The target was cofilin, an actin-binding protein, from a basidiomycete fungus. The site combined the edge of a beta strand, the loop leading into it and the face of a neighbouring helix.

Target sequence: MYRLDRKSKYIIYAISDDSKEIVVEKVSEAQSYDDFLEDLPSGSCRYAVYDFEYCAEETEGKRNKLCFFTWSPDDAKIKNKMVYAASKRALREALVGIALEIQGTDASEVAYQTVLEKALKR

Starting design, a 90-residue minibinder: QKSISLLFLFEKQIKSVKNPVVKKVLKKYINLFKKVKNEEESDEVIILFLLFALLLAKVEKSGKDEIDEETIEKYIKEVKEVVKEEIKEE

The binder's opening strand paired with the target's backbone from Lys20 to Val24, while its helices lay against the target helix running through Lys79, Met82, Val83, Ala86, Arg89 and Ala90. Every structure and binding outcome here came from prediction, and none was measured. Each candidate was made from the best design so far, called the parent, and compared with it.

The first candidate combined K2H, I4M and F49L. In the binder's strand, Lys2 had paired with the target's Val24, and Ile4 had paired with Ile22 while touching Met1 and Tyr2. Phe49, in the binder's third helix, had rested on the target's Ser19 and Val83. Predicted binding improved, and this became the parent. His2 added contact with the target's Met1, Met4 reached Tyr2, Tyr13, Ile22 and Leu91, and Leu49 kept Val83. Flexible methionine plausibly suited that hydrophobic patch, but no change could be credited individually.

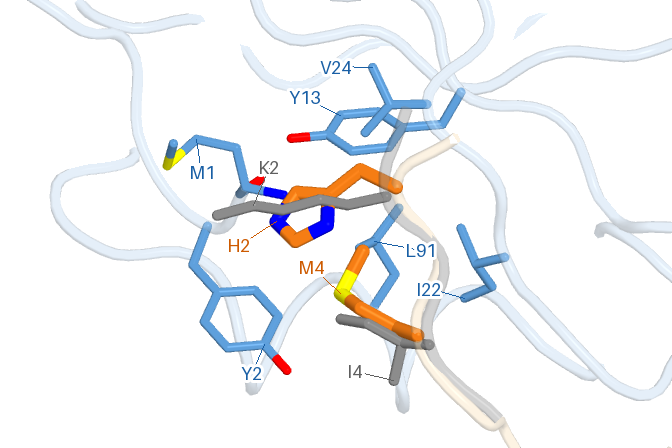
I4M and K2H, with old side chains in gray, new ones in orange and the target's Met1, Tyr2, Tyr13, Ile22, Val24 and Leu91 in blue. Only one of the repeated predictions is pictured each time, with dashes for its possible hydrogen bonds; the text goes by what most predictions agree on, which may be fewer bonds.

L9I changed a leucine in the binder's first helix that sat against the target's Ala90. Predicted binding was reduced. Ile9 still touched Ala90, but the binder's Phe10 and Gln13 no longer did. Branching close to the backbone may have shifted how the helix sat.

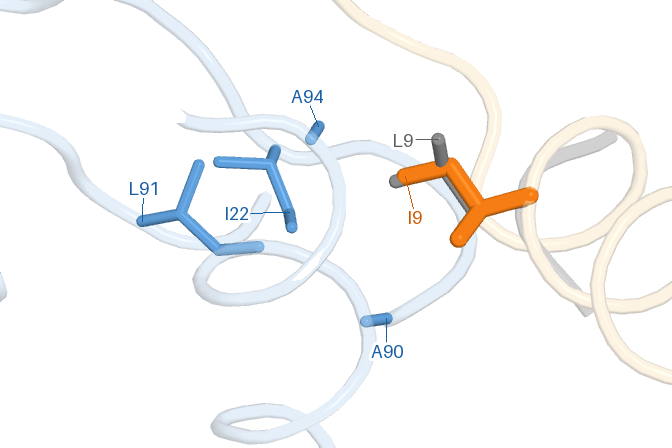
L9I beside the target's Ile22, Ala90, Leu91 and Ala94.

Next came L6R, in the same helix. Leu6 had made a backbone hydrogen bond with the target's Lys20 and nestled against Lys20, Ile22 and Ser87. The change reduced predicted binding. Arg6 reached the target's Ile15 and hydrogen-bonded to Ser19 and Ser87, but the binder's Phe33 and Leu49 lost packing. A long, charged side chain probably crowded this partly hydrophobic space.

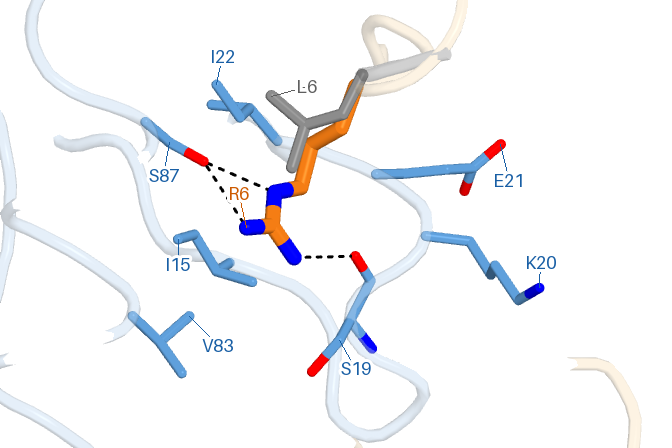
L6R among the target's Ile15, Ser19, Lys20, Ile22 and Ser87.

L9K put lysine in place of the binder leucine facing the target's Ala90. Predicted binding was sharply reduced, and the complex could not be modelled reliably. An alanine surface offers a charge no partner, which may have been the trouble.

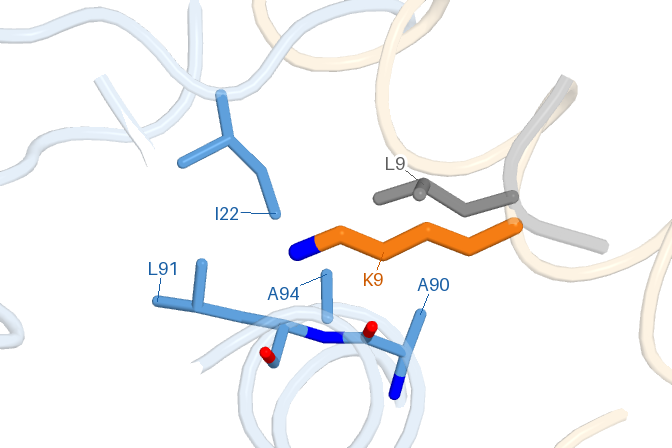
L9K overlaid on the parent's pose, near the target's Ile22, Ala90 and Leu91.

In the binder's fourth helix, E86A shortened a glutamate that lay against the target's Met82. Predicted binding was essentially unchanged, so the parent stayed. Ala86 touched both Met82 and Ile78 of the target, suggesting that the acid group had contributed little.

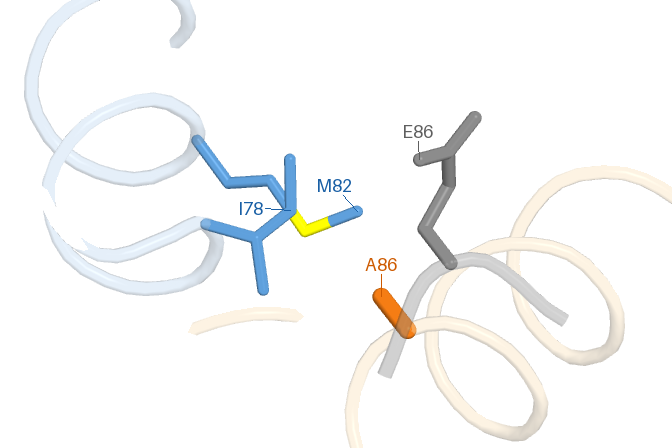
E86A with the target's Ile78 and Met82.

F33D replaced a ring in the binder's second helix. Phe33 had leaned on the target's Lys20 and hydrogen-bonded to it through the backbone. A large reduction in predicted binding followed. Asp33 formed a salt bridge with Lys20, but the binder's Met4 lost the target's Leu91, and its Ile46 lost Met82. The charge pair apparently could not replace a ring lying along the lysine's hydrocarbon chain.

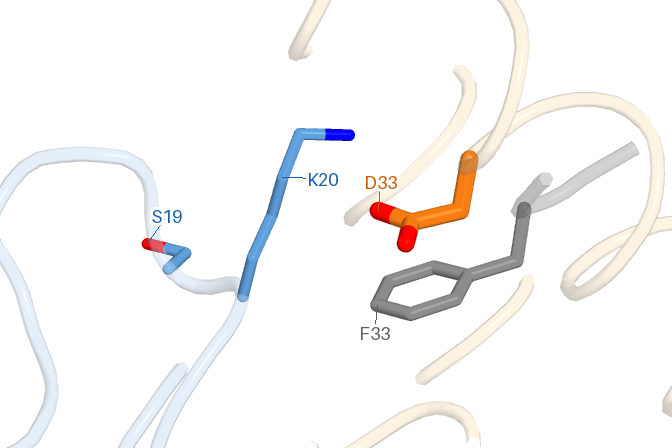
F33D next to the target's Ser19 and Lys20.

Another candidate carried D43H, L49A and L50A in the binder's third helix. Asp43 had formed a salt bridge with the target's Lys79, Leu49 had touched Val83, and Leu50 had covered Met82 and Ala86. Predicted binding held about level, and the parent was kept. His43 hydrogen-bonded to Lys79, the alanines only grazed the target, and the binder's Val45 picked up Ser19 and Lys20. This face seemed tolerant, although gains and losses may have cancelled.

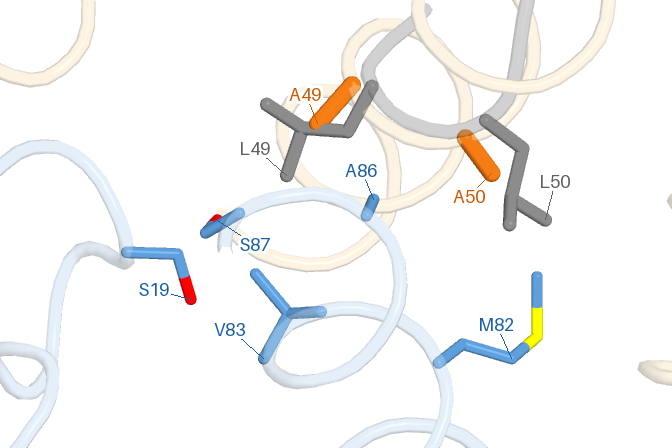
L49A and L50A opposite the target's Met82, Val83 and Ala86.

Further along that helix, L56N changed a leucine resting on the target's Arg89. Predicted binding was reduced. Asn56 hardly reached the arginine, and the binder's Gln13 lost the target's Ala90. The shorter, polar group was probably a poorer partner for arginine's hydrocarbon stem.

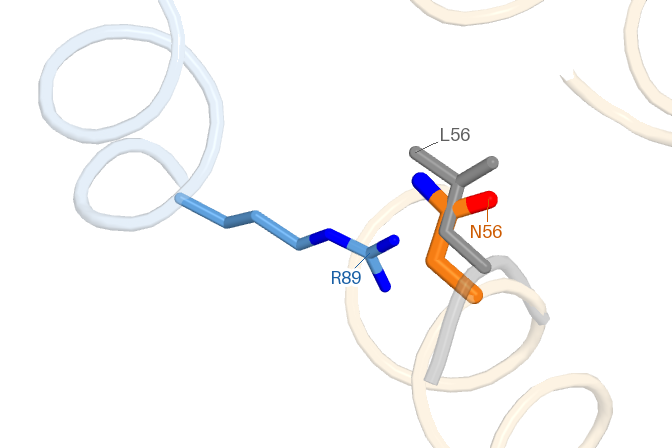
L56N facing the target's Arg89.

H2F, S3Y and M4K rewrote the binder's strand. His2 had touched the target's Met1 and Val24, Ser3 had touched Glu21 and Val23, and Met4 had occupied the patch around Tyr13 and Leu91. Predicted binding was greatly reduced, with no dependable arrangement of the chains. Lysine in a hydrophobic patch was one suspect, but either new ring could have contributed.

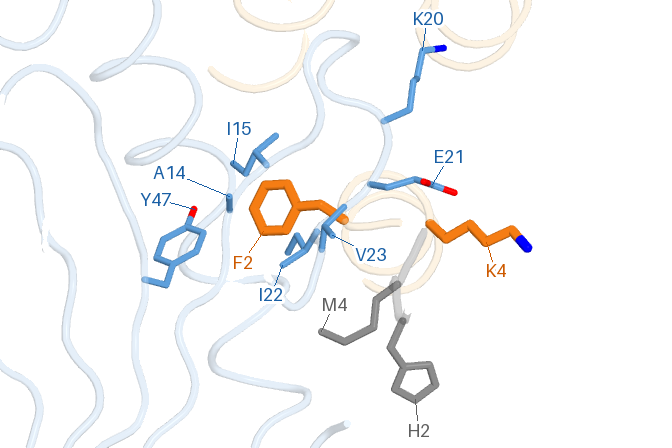
H2F and M4K overlaid on the parent's pose, near the target's Glu21, Ile22 and Val23.

E41Q removed a charge from a binder loop, where Glu41 had touched the target's Lys79 and hydrogen-bonded to Asn80. This left predicted binding much the same, and the change was not kept. Gln41 merely brushed the target's Asp17, so the old contacts appeared dispensable.

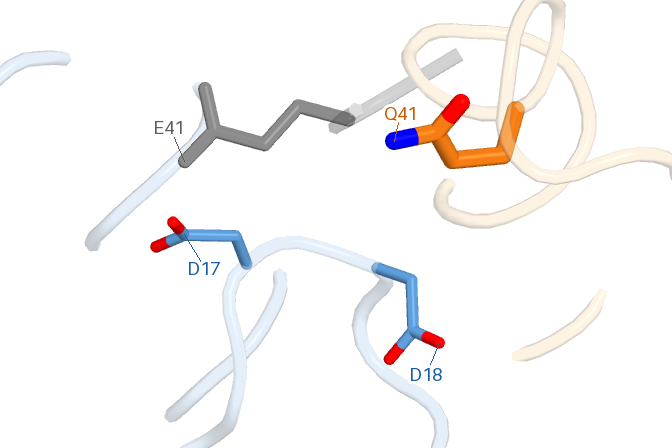
E41Q near the target's Asp17 and Asp18, with the old binder overlaid on the new pose.

L6F put a ring where the binder's leucine met the target's Lys20, Ile22 and Ser87. Predicted binding came out reduced. Phe6 touched more of the target, including Ile15 and Ser19, but the binder's Met4 lost Leu91 and its Phe10 lost Ala90. As with arginine, extra bulk seemed to displace neighbours.

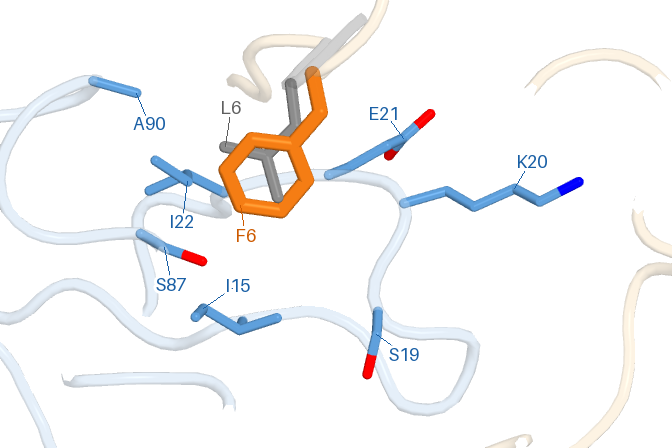
L6F among the target's Ile15, Ser19, Lys20, Ile22 and Ser87.

S3I enlarged the binder's strand serine, which lay across the target's Glu21 and Val23. The result was a steep reduction in predicted binding, without a trustworthy pose. Isoleucine usually suits strands, so a lack of room or of polarity here seemed the likelier cause.

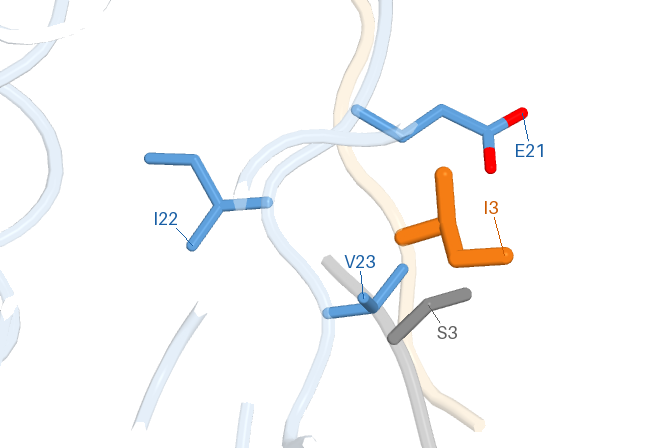
S3I beside the target's Glu21, Ile22 and Val23.

With F33S, the binder ring lying on the target's Lys20 gave way to serine. Predicted binding was reduced. Ser33 made no consistent contact with the target, which, like the aspartate result, suggested that the ring mattered.

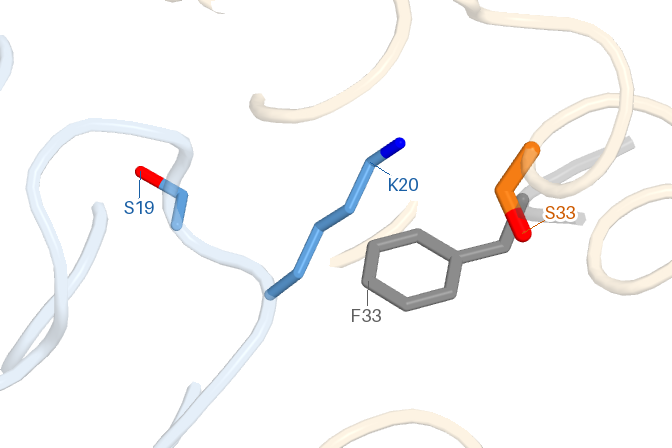
F33S near the target's Ser19 and Lys20.

L9W, N38Y and E41L came together. The binder's Leu9 had met the target's Ala90, while in the binder's loop Asn38 had skimmed Asp18 and Glu41 had touched Lys79 and Asn80. Predicted binding was heavily reduced, and the placement of the binder became uncertain. Tryptophan may have been too large for position 9, though the loop changes could not be ruled out.

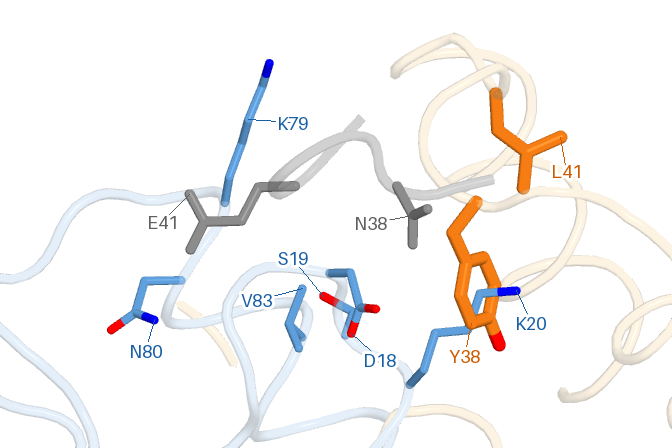
E41L and N38Y overlaid on the parent's pose, near the target's Asp18, Lys79 and Asn80.

L9N offered the target's Ala90 a polar amide in place of the binder's leucine. It reduced predicted binding. Asn9 hydrogen-bonded to the backbone of Ala90, but the binder's Phe10 lost that residue and its Gln13 moved to the target's Arg89. Leucine's shape and hydrophobicity both seemed to count here.

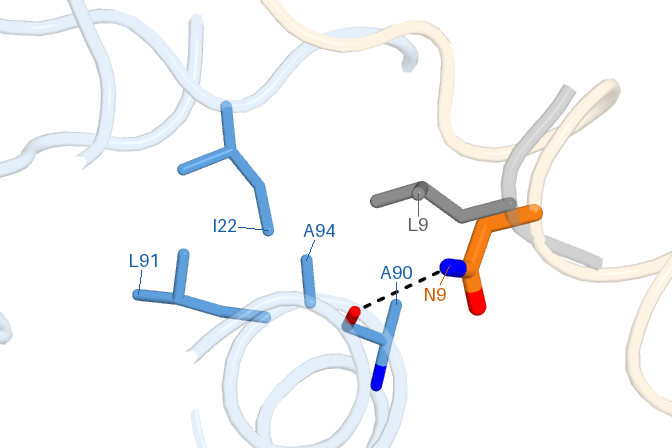
L9N beside the target's Ile22, Ala90, Leu91 and Ala94.

S5Q lengthened a serine in the binder's strand that only lightly touched the target's Lys20 and Glu21. Predicted binding was severely reduced, and no convincing complex emerged. Such faint contacts did not explain the loss, though serine may have helped shape the passage from strand to helix.

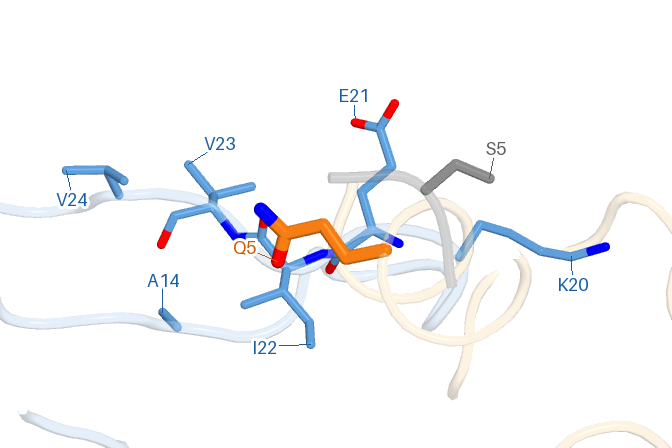
S5Q overlaid on the parent's pose, near the target's Lys20, Glu21 and Ile22.

L49I swapped the binder leucine on the target's Val83 for its isomer. Predicted binding improved, making this the new parent. Ile49 turned to the target's Ser19, as did the binder's Val45, and Met4 gained contact with Met1. Other contacts were lost, including that between the binder's Leu6 and the target's Ser87, so the reason for the gain was unclear.

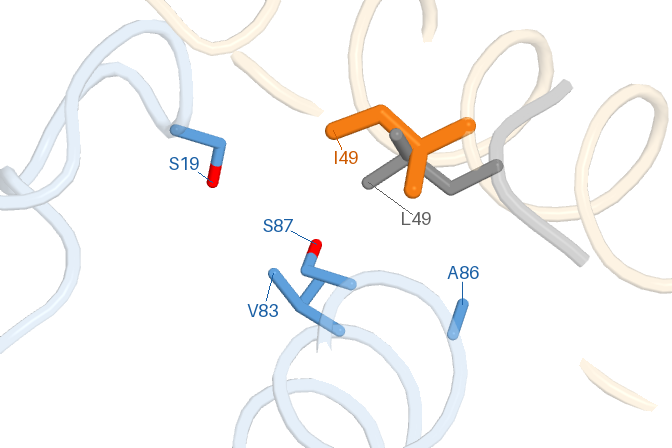
L49I with the target's Ser19, Val83, Ala86 and Ser87.

F33Y added a hydroxyl to the binder ring resting on the target's Lys20. Predicted binding was improved, and the change was kept. Tyr33 stayed on Lys20 and hydrogen-bonded to the backbone of Ser19, while the binder's Glu41 made a backbone hydrogen bond with the target's Asp17. Unlike aspartate or serine, tyrosine supplied a polar group while preserving the ring, which probably outweighed the binder's Glu40 drawing near the similarly charged Asp17.

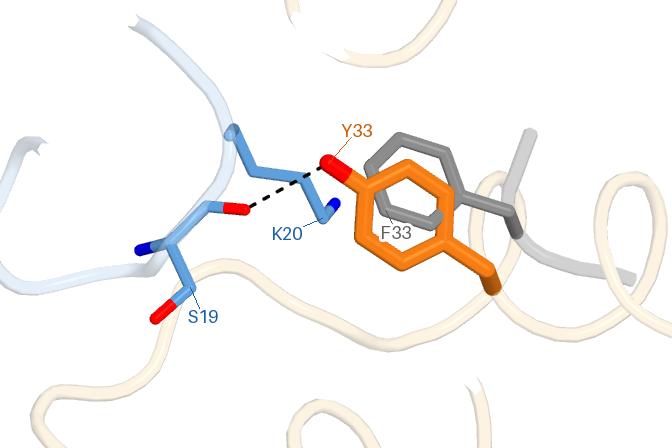
F33Y next to the target's Ser19 and Lys20.

That candidate was the best overall. It differed from the start by K2H, I4M, F33Y and F49I, had a confidently modelled interface, and showed greatly improved predicted binding.

Final design: QHSMSLLFLFEKQIKSVKNPVVKKVLKKYINLYKKVKNEEESDEVIILILLFALLLAKVEKSGKDEIDEETIEKYIKEVKEVVKEEIKEE

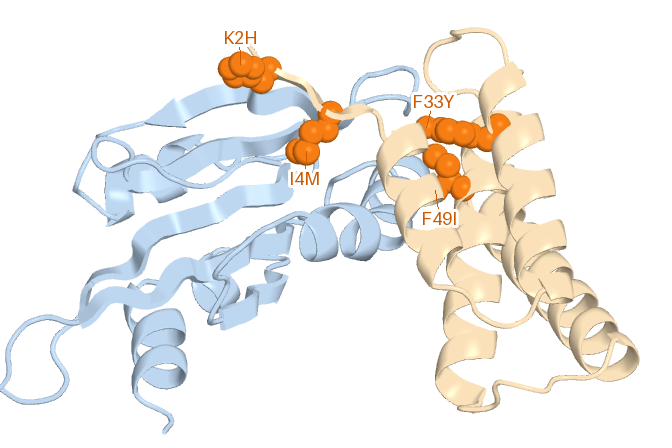
The whole final complex, with the target in pale blue, the binder in pale orange and side chains that differ from the start as orange spheres.

For this target, the predictions favored a binder strand paired along Lys20 to Val24, with small serines at binder positions 3 and 5. The best design placed Met4 in the target's Tyr2, Tyr13, Ile22 and Leu91 patch, although that change was never tested alone. Leucine was preferred at binder position 6 against the target's Ile22, at 9 against Ala90 and at 56 near Arg89. Position 33 favored a ring on the target's Lys20, best of all tyrosine, and position 49 favored isoleucine over leucine. The binder residues facing the target's Lys79 and Met82 appeared more forgiving. The predictions argued against enlarging positions 3, 5 or 6, putting polar or charged groups at 9, and trading well-fitted hydrophobic contact for a hydrogen bond or salt bridge.